Side-chain replacements in a nanobody modelled against a BON domain-containing protein

An arginine projects from a helix at the centre of the site considered here, on a BON domain-containing protein from an Armatimonadota bacterium. Nonpolar residues lie along the same helix, and a β-strand bearing an aspartate runs nearby. The binder is a 126-residue nanobody (VHH), numbered sequentially rather than by an antibody scheme. All structures and binding effects are computed, not measured.

Target sequence: MSIVDASMTRDLRREIAKHPVDSSRLEVHVTHGVAYLRGRLDKLRGYHEDLDLGEELARIIKVLRNKPGIRDVVCEVELGGPTLRERLAAESGLRRRRQ

Starting nanobody: QVQLQESGGGLVQAGGSLRLSCAASGGTFILLTMAWFRQAPGKAREFAAGIHPVDDSTDYEDSVKGRFTISRDNAKNTMYLQMNSLKPEDTAVYYCAAVHRVGRGVRRLPSDYSYWGKGTQVTVSS

Predicted complex (target, then binder):
């Protein structure tokens, strides 16, 4: 990774952190002006239950694509599925039916 | 993995209109760079129109500019091509294409796209 790529990667991570998402499992790399986003993007806990992660990711990508030196954004990010709590609640409902 | 399904092709007289649809499933639709390509008999597959995923900016091959309009409906995960003032030289199989790569504009080469529909025939009679 070049010094320029490393600096741009840090700038992109800083930009993403401004958005109301959990990016702790998101991988960000810049290589020759291409930003690669991989891993996961999750909802923040609490009051953002109706947040549309797809729309937030699209807003993030629009900002990143417009940064100087960024030619493209390649996005292979998985959007958060049900939380562990939500999965357990759904499984409890299924188990109740099975007796 | 993204699956694409075209519809709306058919036979139309010169000067007529058709609207093509491309329904997408899988992936994240709002992040897809999408395009229509067309392939006339005996010719290479060529770019016709494209639409950028996050700002809906568009690009058109010169011979269709002003006659074709590309659009998308994110709620329906569907891209459209409105084709007006059709000419016999518009006769081709029209393909929907998509890729998870967001640049500043739409991409014009078939090799830029990862996912393809099976195509829909458009035939324009004189």
């Amino acid at each position: 990774m070049s010094i320029v790529d490393a600096s741009m990667t840090r700038d992109l991570r800083r930009e993403i952190a401004k958005h109301p998402v959990d990016s702790s499992r998101l991988e960000v790399h810049v290589t020759h002006g291409v930003a690669y986003l991989r891993g996961r993007l999750d909802k923040l806990r609490g009051y953002h239950e109706d947040l549309d992660l797809g729309e937030e990711l699209a807003r993030i990508i629009k900002v990143l694509r417009n940064k100087p030196g960024i030619r493209d954004v390649v996005c292979e990010v998985e959007l958060g599925g049900p939380t562990l709590r939500e999965r357990l609640a759904a499984e409890s409902g299924l188990r109740r039916r099975r007796q | 993995q993204v699956q694409l399904q075209e519809s709306g092709g058919g036979l139309v007289q010169a000067g007529g209109s058709l609207r093509l649809s491309c329904a997408a499933s899988g992936g994240t639709f709002i992040l897809l760079t999408m395009a229509w390509f067309r392939q006339a008999p005996g010719k290479a597959r060529e770019f016709a129109a494209g639409i950028h995923p996050v700002d809906d900016s568009t690009d058109y091959e010169d011979s269709v500019k002003g006659r074709f309009t590309i659009s998308r409906d994110n709620a329906k995960n569907t891209m459209y091509l409105q084709m007006n003032s059709l000419k016999p030289e518009d006769t081709a199989v029209y393909y929907c294409a998509a890729v998870h790569r967001v640049g500043r504009g739409v991409r014009r080469l078939p090799s830029d796209y990862s996912y393809w529909g099976k195509g829909t025939q458009v035939t324009v009679s004189s």

Each design is compared with the parent sequence, meaning the best one up to that point. Replacements are always in the binder, in one of its binding loops, CDR1, CDR2 or CDR3.

Arg104Tyr alters a CDR3 arginine that lies against the helical arginine, target Arg65, and hydrogen bonds to the backbone of target Arg65 and Ile70. The predicted affinity of this design falls far behind that of the parent sequence, and no reliable binding pose emerges. A rigid aromatic ring probably cannot bring a donor to the backbone groups that the flexible arginine reaches.

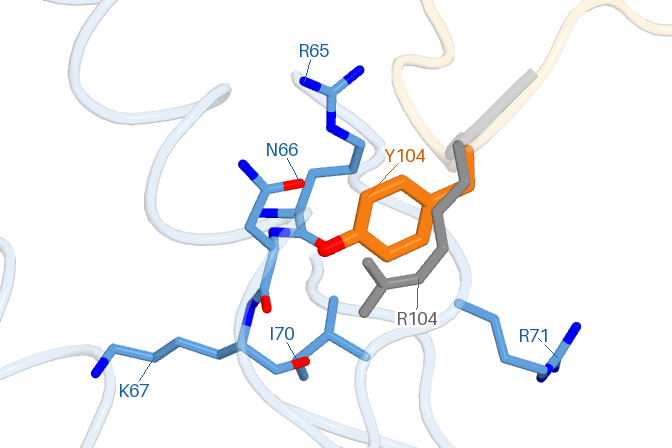
Arg104Tyr, overlaid on the parent pose near target Arg65 and Ile70, with the old side chain in gray, the new one in orange and target residues in blue. Only one of the repeated predictions is pictured each time, with dashes for its possible hydrogen bonds; some don't hold up in repeat predictions, and the text doesn't count them.

Arg104Ser puts a small hydroxyl side chain in place of the same contacts with target Arg65 and Ile70. The predicted hold on the target is looser, and the binder's placement becomes uncertain. Serine can donate a hydrogen bond but is probably too short to do so here.

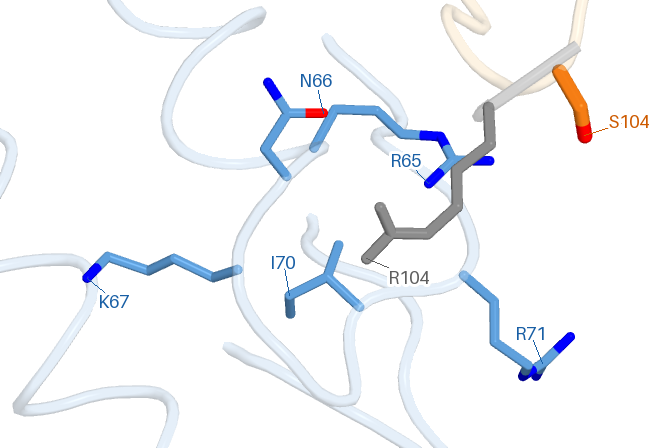
Arg104Ser beside target Arg65 and Ile70.

Asp55Arg reverses the charge of a CDR2 residue that forms a salt bridge with target Arg65. The model indicates a greatly weakened interface and yields no dependable pose. The likely cause is that an attraction becomes a repulsion, on a helix face that also carries target Lys62.

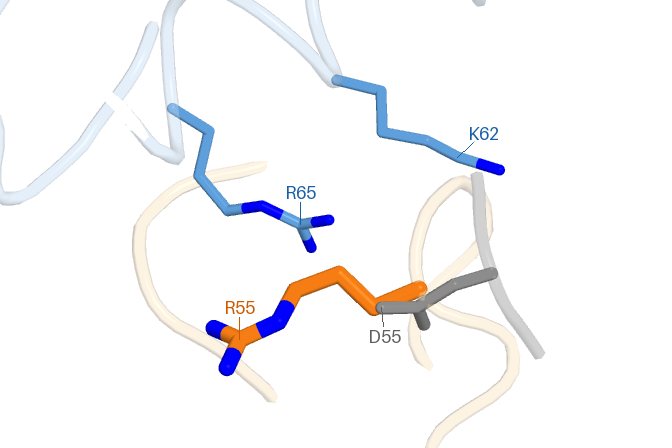
Asp55Arg, overlaid on the parent pose, with target Lys62 and Arg65.

His52Trp enlarges a CDR2 residue that only grazes target Arg65. The computed verdict is an impaired binder, without a well-defined pose. So marginal a contact explains little, although the larger ring may crowd the neighbouring loops.

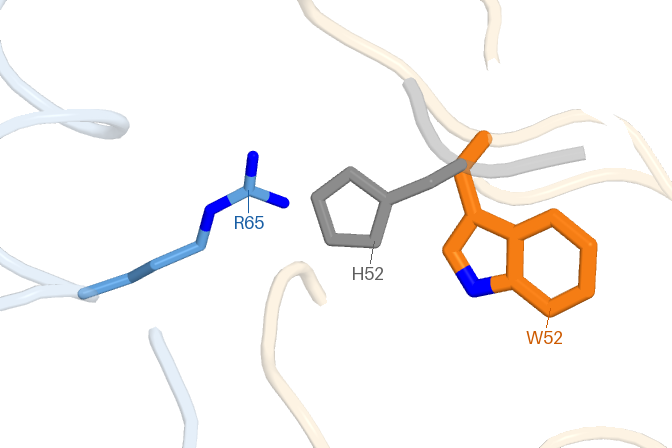
His52Trp near target Arg65.

Leu31Gln introduces an amide in CDR1, where leucine rests on Leu57, Ala58 and Ile61 of the target helix. The predicted effect on binding is strongly unfavorable, and the complex cannot be modelled with confidence. These nonpolar side chains offer no hydrogen bonds to repay the water that a buried amide would give up.

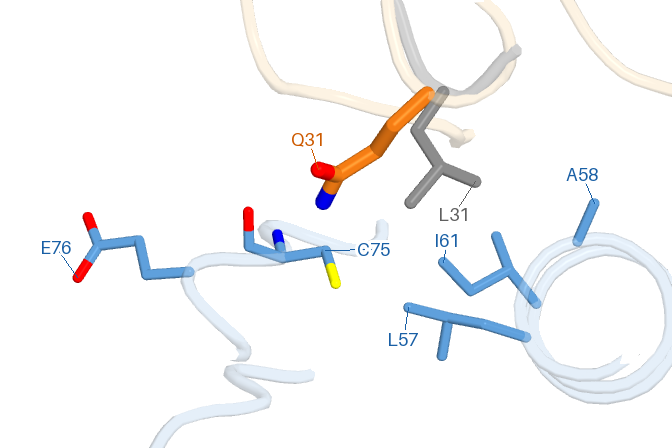
Leu31Gln, overlaid on the parent pose, with target Leu57, Ala58 and Ile61.

Arg101Phe replaces a CDR3 arginine that lies across Asp72 and Val74 of the target strand and forms a salt bridge with Asp72. Predicted affinity comes out far behind the parent sequence, with no trustworthy pose. Phenylalanine might cover the valine, but it presumably leaves the aspartate facing a hydrophobic ring instead of a positive charge.

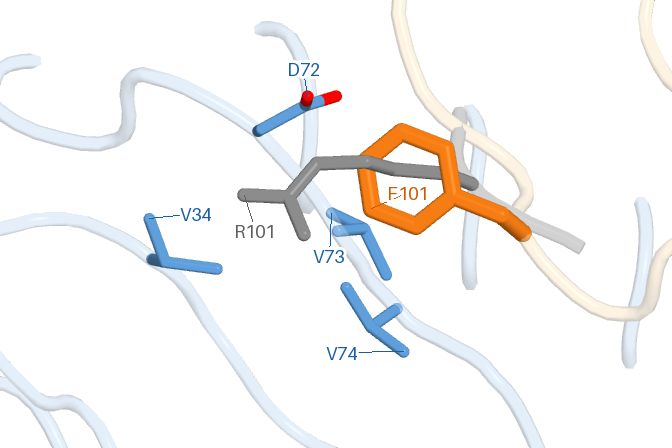
Arg101Phe beside target Asp72 and Val74.

Gly103Ala adds a methyl group at a point where CDR3 just brushes target Arg65, Arg71 and Asp72. The modelled hold is looser, and no clear pose is found. The loop may need either the small size of glycine or backbone angles that other residues adopt less easily.

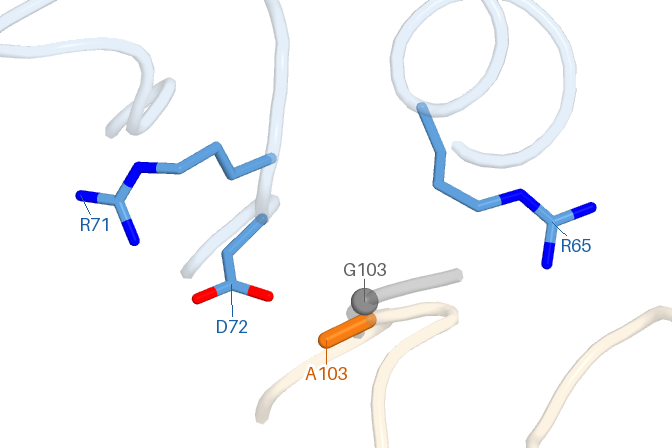
Gly103Ala, overlaid on the parent pose, with target Arg65, Arg71 and Asp72.

Arg104Ile substitutes a branched hydrocarbon for the arginine that bonds to the backbone of target Arg65 and Ile70. According to the model the interface is much weaker, and the binder has no settled position. Isoleucine has no side-chain donor, and nonpolar contact alone appears insufficient here.

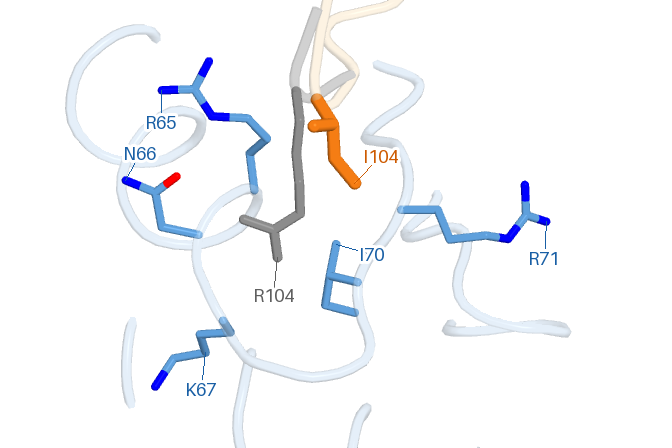
Arg104Ile, overlaid on the parent pose, with target Arg65 and Ile70.

Leu31Glu places a carboxylate where leucine meets target Leu57, Ala58 and Ile61. The prediction is a severely impaired binder, for which no credible pose is obtained. As with glutamine, the probable cost is that of burying a polar group against a hydrophobic patch.

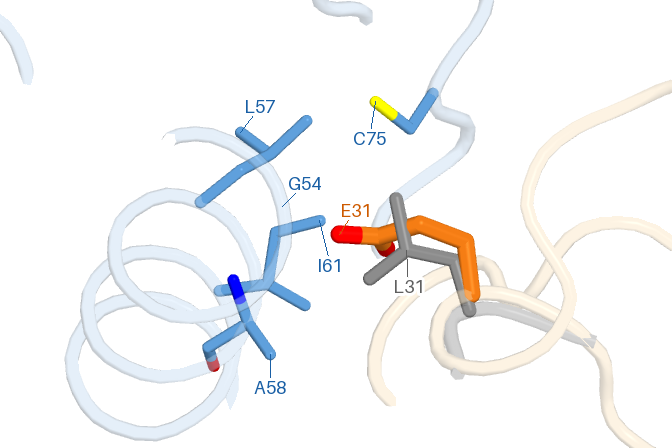
Leu31Glu, overlaid on the parent pose, with target Leu57, Ala58 and Ile61.

Leu31Ile moves the branch point of the side chain that sits on target Leu57, Ala58 and Ile61. The computed effect on binding is strongly favorable, and this design becomes the parent sequence. Ile31 keeps those contacts and also reaches Cys75 on the target strand. Binder Ile30 now touches target Glu55, while binder Arg101 comes close to the like-charged target Arg71. Isoleucine seems to preserve the hydrophobic character that glutamine and glutamate lack while fitting better between helix and strand.

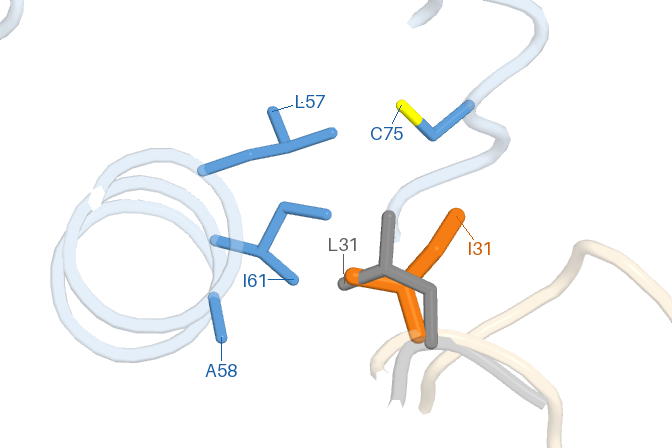
Leu31Ile with target Leu57, Ala58, Ile61 and Cys75.

Arg104Gln, made with Ile31 in place, exchanges the arginine bonded to the backbone of target Arg65 and Ile70 for a neutral amide. Predicted affinity comes out about even, and the parent sequence is retained. Gln104 still lies against Arg65 and bonds to its backbone. The bond to Ile70 is lost, and binder Thr28 gains one to the backbone of target Val77. A long, flexible donor thus seems to matter more than charge, although tyrosine, serine and isoleucine were tested in a different parent.

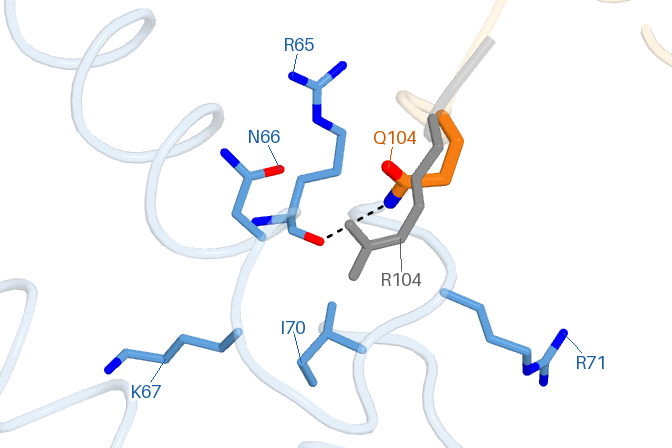
Arg104Gln beside target Arg65 and Ile70.

Gly103Lys adds a long, positive side chain to a glycine whose backbone, in the current parent sequence, hydrogen bonds to target Arg65. The predicted hold is far looser, and no convincing pose remains. Repulsion from target Arg65 and Arg71 may contribute, but the result with neutral alanine suggests that having a side chain is itself a problem.

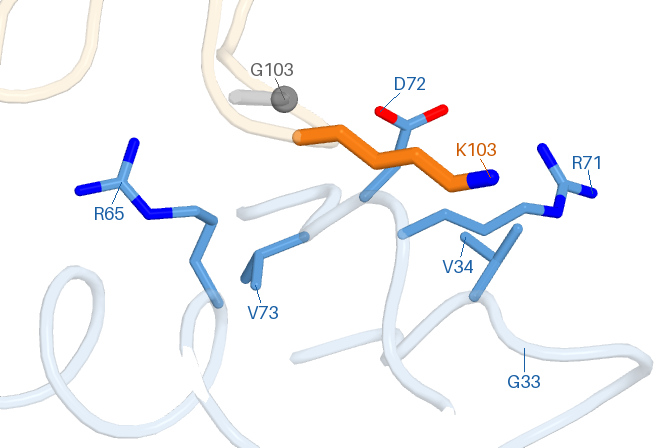
Gly103Lys, overlaid on the parent pose, with target Arg65, Arg71 and Asp72.

Val102Tyr enlarges a CDR3 residue that touches target Ile61 and pairs backbone to backbone with target Val73. The model reports a much weaker interface. Tyr102 nevertheless keeps both interactions and adds packing against target Val73 and Cys75, and binder His100 also comes to rest on Cys75. These contacts do not account for the loss. The ring may fit the space between helix and strand only with strain.

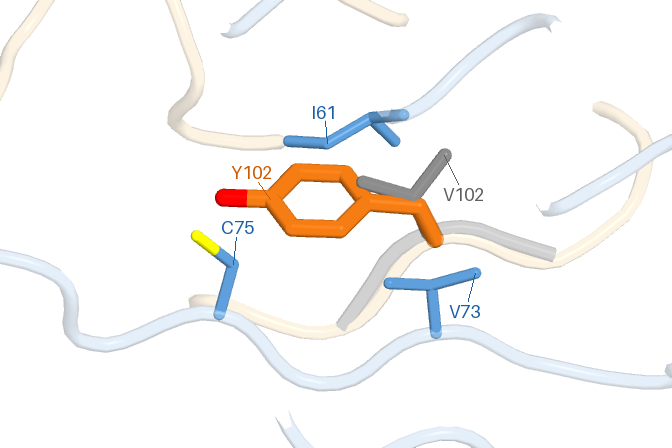
Val102Tyr with target Ile61, Val73 and Cys75.

His100Asn changes a CDR3 residue whose backbone hydrogen bonds to the backbone of target Cys75. The computed verdict is an improved binder, and the replacement joins Leu31Ile in the parent sequence. Asn100 preserves the main-chain bond and adds one from its side chain to the Cys75 backbone. The short amide probably helps fasten CDR3 to the exposed edge of the strand.

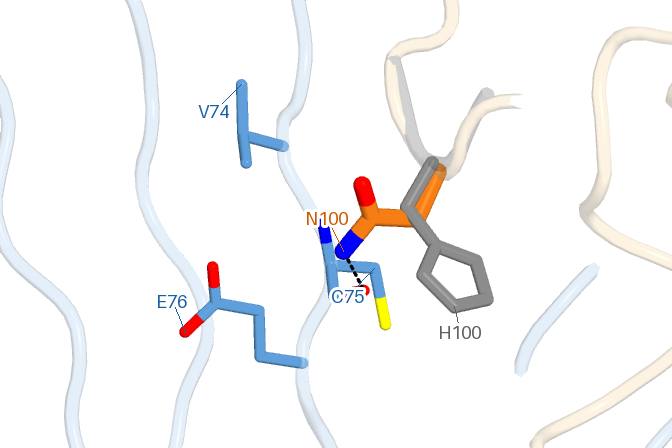
His100Asn beside target Val74, Cys75 and Glu76.

Ser57Ile makes a CDR2 position hydrophobic where the serine has no persistent contact with the target. The predicted effect on binding is favorable, and this replacement is also carried forward. Ile57 has no lasting target contact either, so the interface offers no explanation. An indirect effect on the shape of CDR2 is possible.

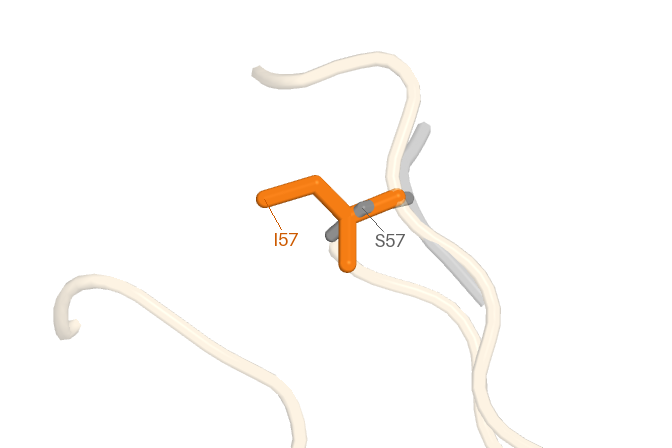
Ser57Ile, with no target residue close enough to be drawn.

Gly103Val places a branched side chain on the glycine whose backbone bonds to target Arg65. Predicted affinity comes out far behind, and the parent sequence stands. Val103 touches target Asp72 but no longer makes the bond to Arg65. Binder Arg104 also loses its bond to target Ile70, and binder Ile31 its contact with target Ala58. Together with the alanine and lysine results, this suggests that a side chain here disturbs the seating of the loop.

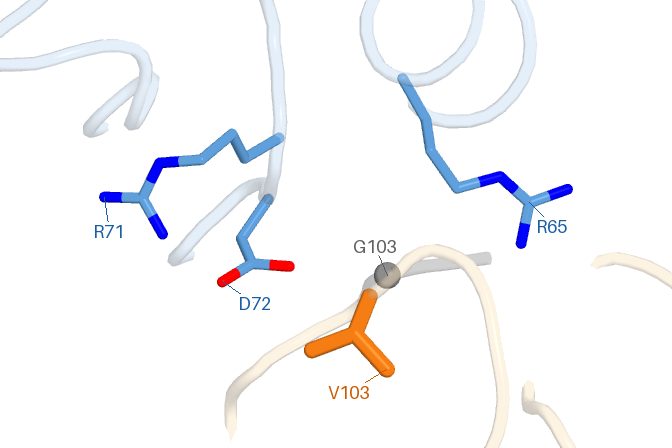
Gly103Val with target Arg65, Arg71 and Asp72.

The best design overall is Leu31Ile/Ser57Ile/His100Asn. Its interface is modelled with confidence, and it is predicted to bind far better than the starting nanobody.

Final nanobody: QVQLQESGGGLVQAGGSLRLSCAASGGTFIILTMAWFRQAPGKAREFAAGIHPVDDITDYEDSVKGRFTISRDNAKNTMYLQMNSLKPEDTAVYYCAAVNRVGRGVRRLPSDYSYWGKGTQVTVSS

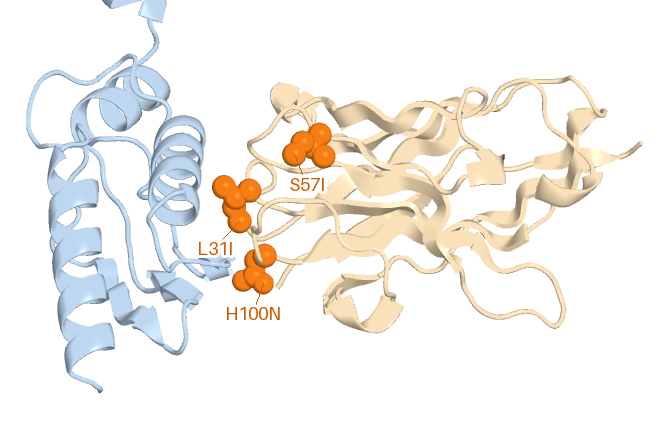
The final complex, with the target in pale blue, the binder in pale orange and the side chains that differ from the start as orange spheres.

On the target helix, the predictions favor aliphatic side chains. Binder Ile31 covers target Leu57, Ala58 and Ile61, flanked by binder Ile30 and Val54, and position 31 does best with isoleucine and poorly with an amide or acid. The basic part of the helix favors an acidic partner at binder position 55, where aspartate forms salt bridges with both target Lys62 and Arg65 in the final design.

Along the target strand, the predictions favor backbone pairing from CDR3, with asparagine at binder position 100 against target Cys75 and a compact valine at 102 against target Val73. Target Asp72 is met by binder Arg101 and Arg107, of which only Arg101 was varied. Binder position 103 favors glycine, and position 104 a long, flexible donor, arginine or glutamine, that reaches the backbone of target Arg65. Isoleucine is preferred to serine at binder position 57 for reasons the contacts do not reveal. The changes to avoid are polar groups at binder position 31, a positive charge at 55, a side chain at 103, a short or nonpolar residue at 104, and the large aromatic rings tried at 52, 101, 102 and 104.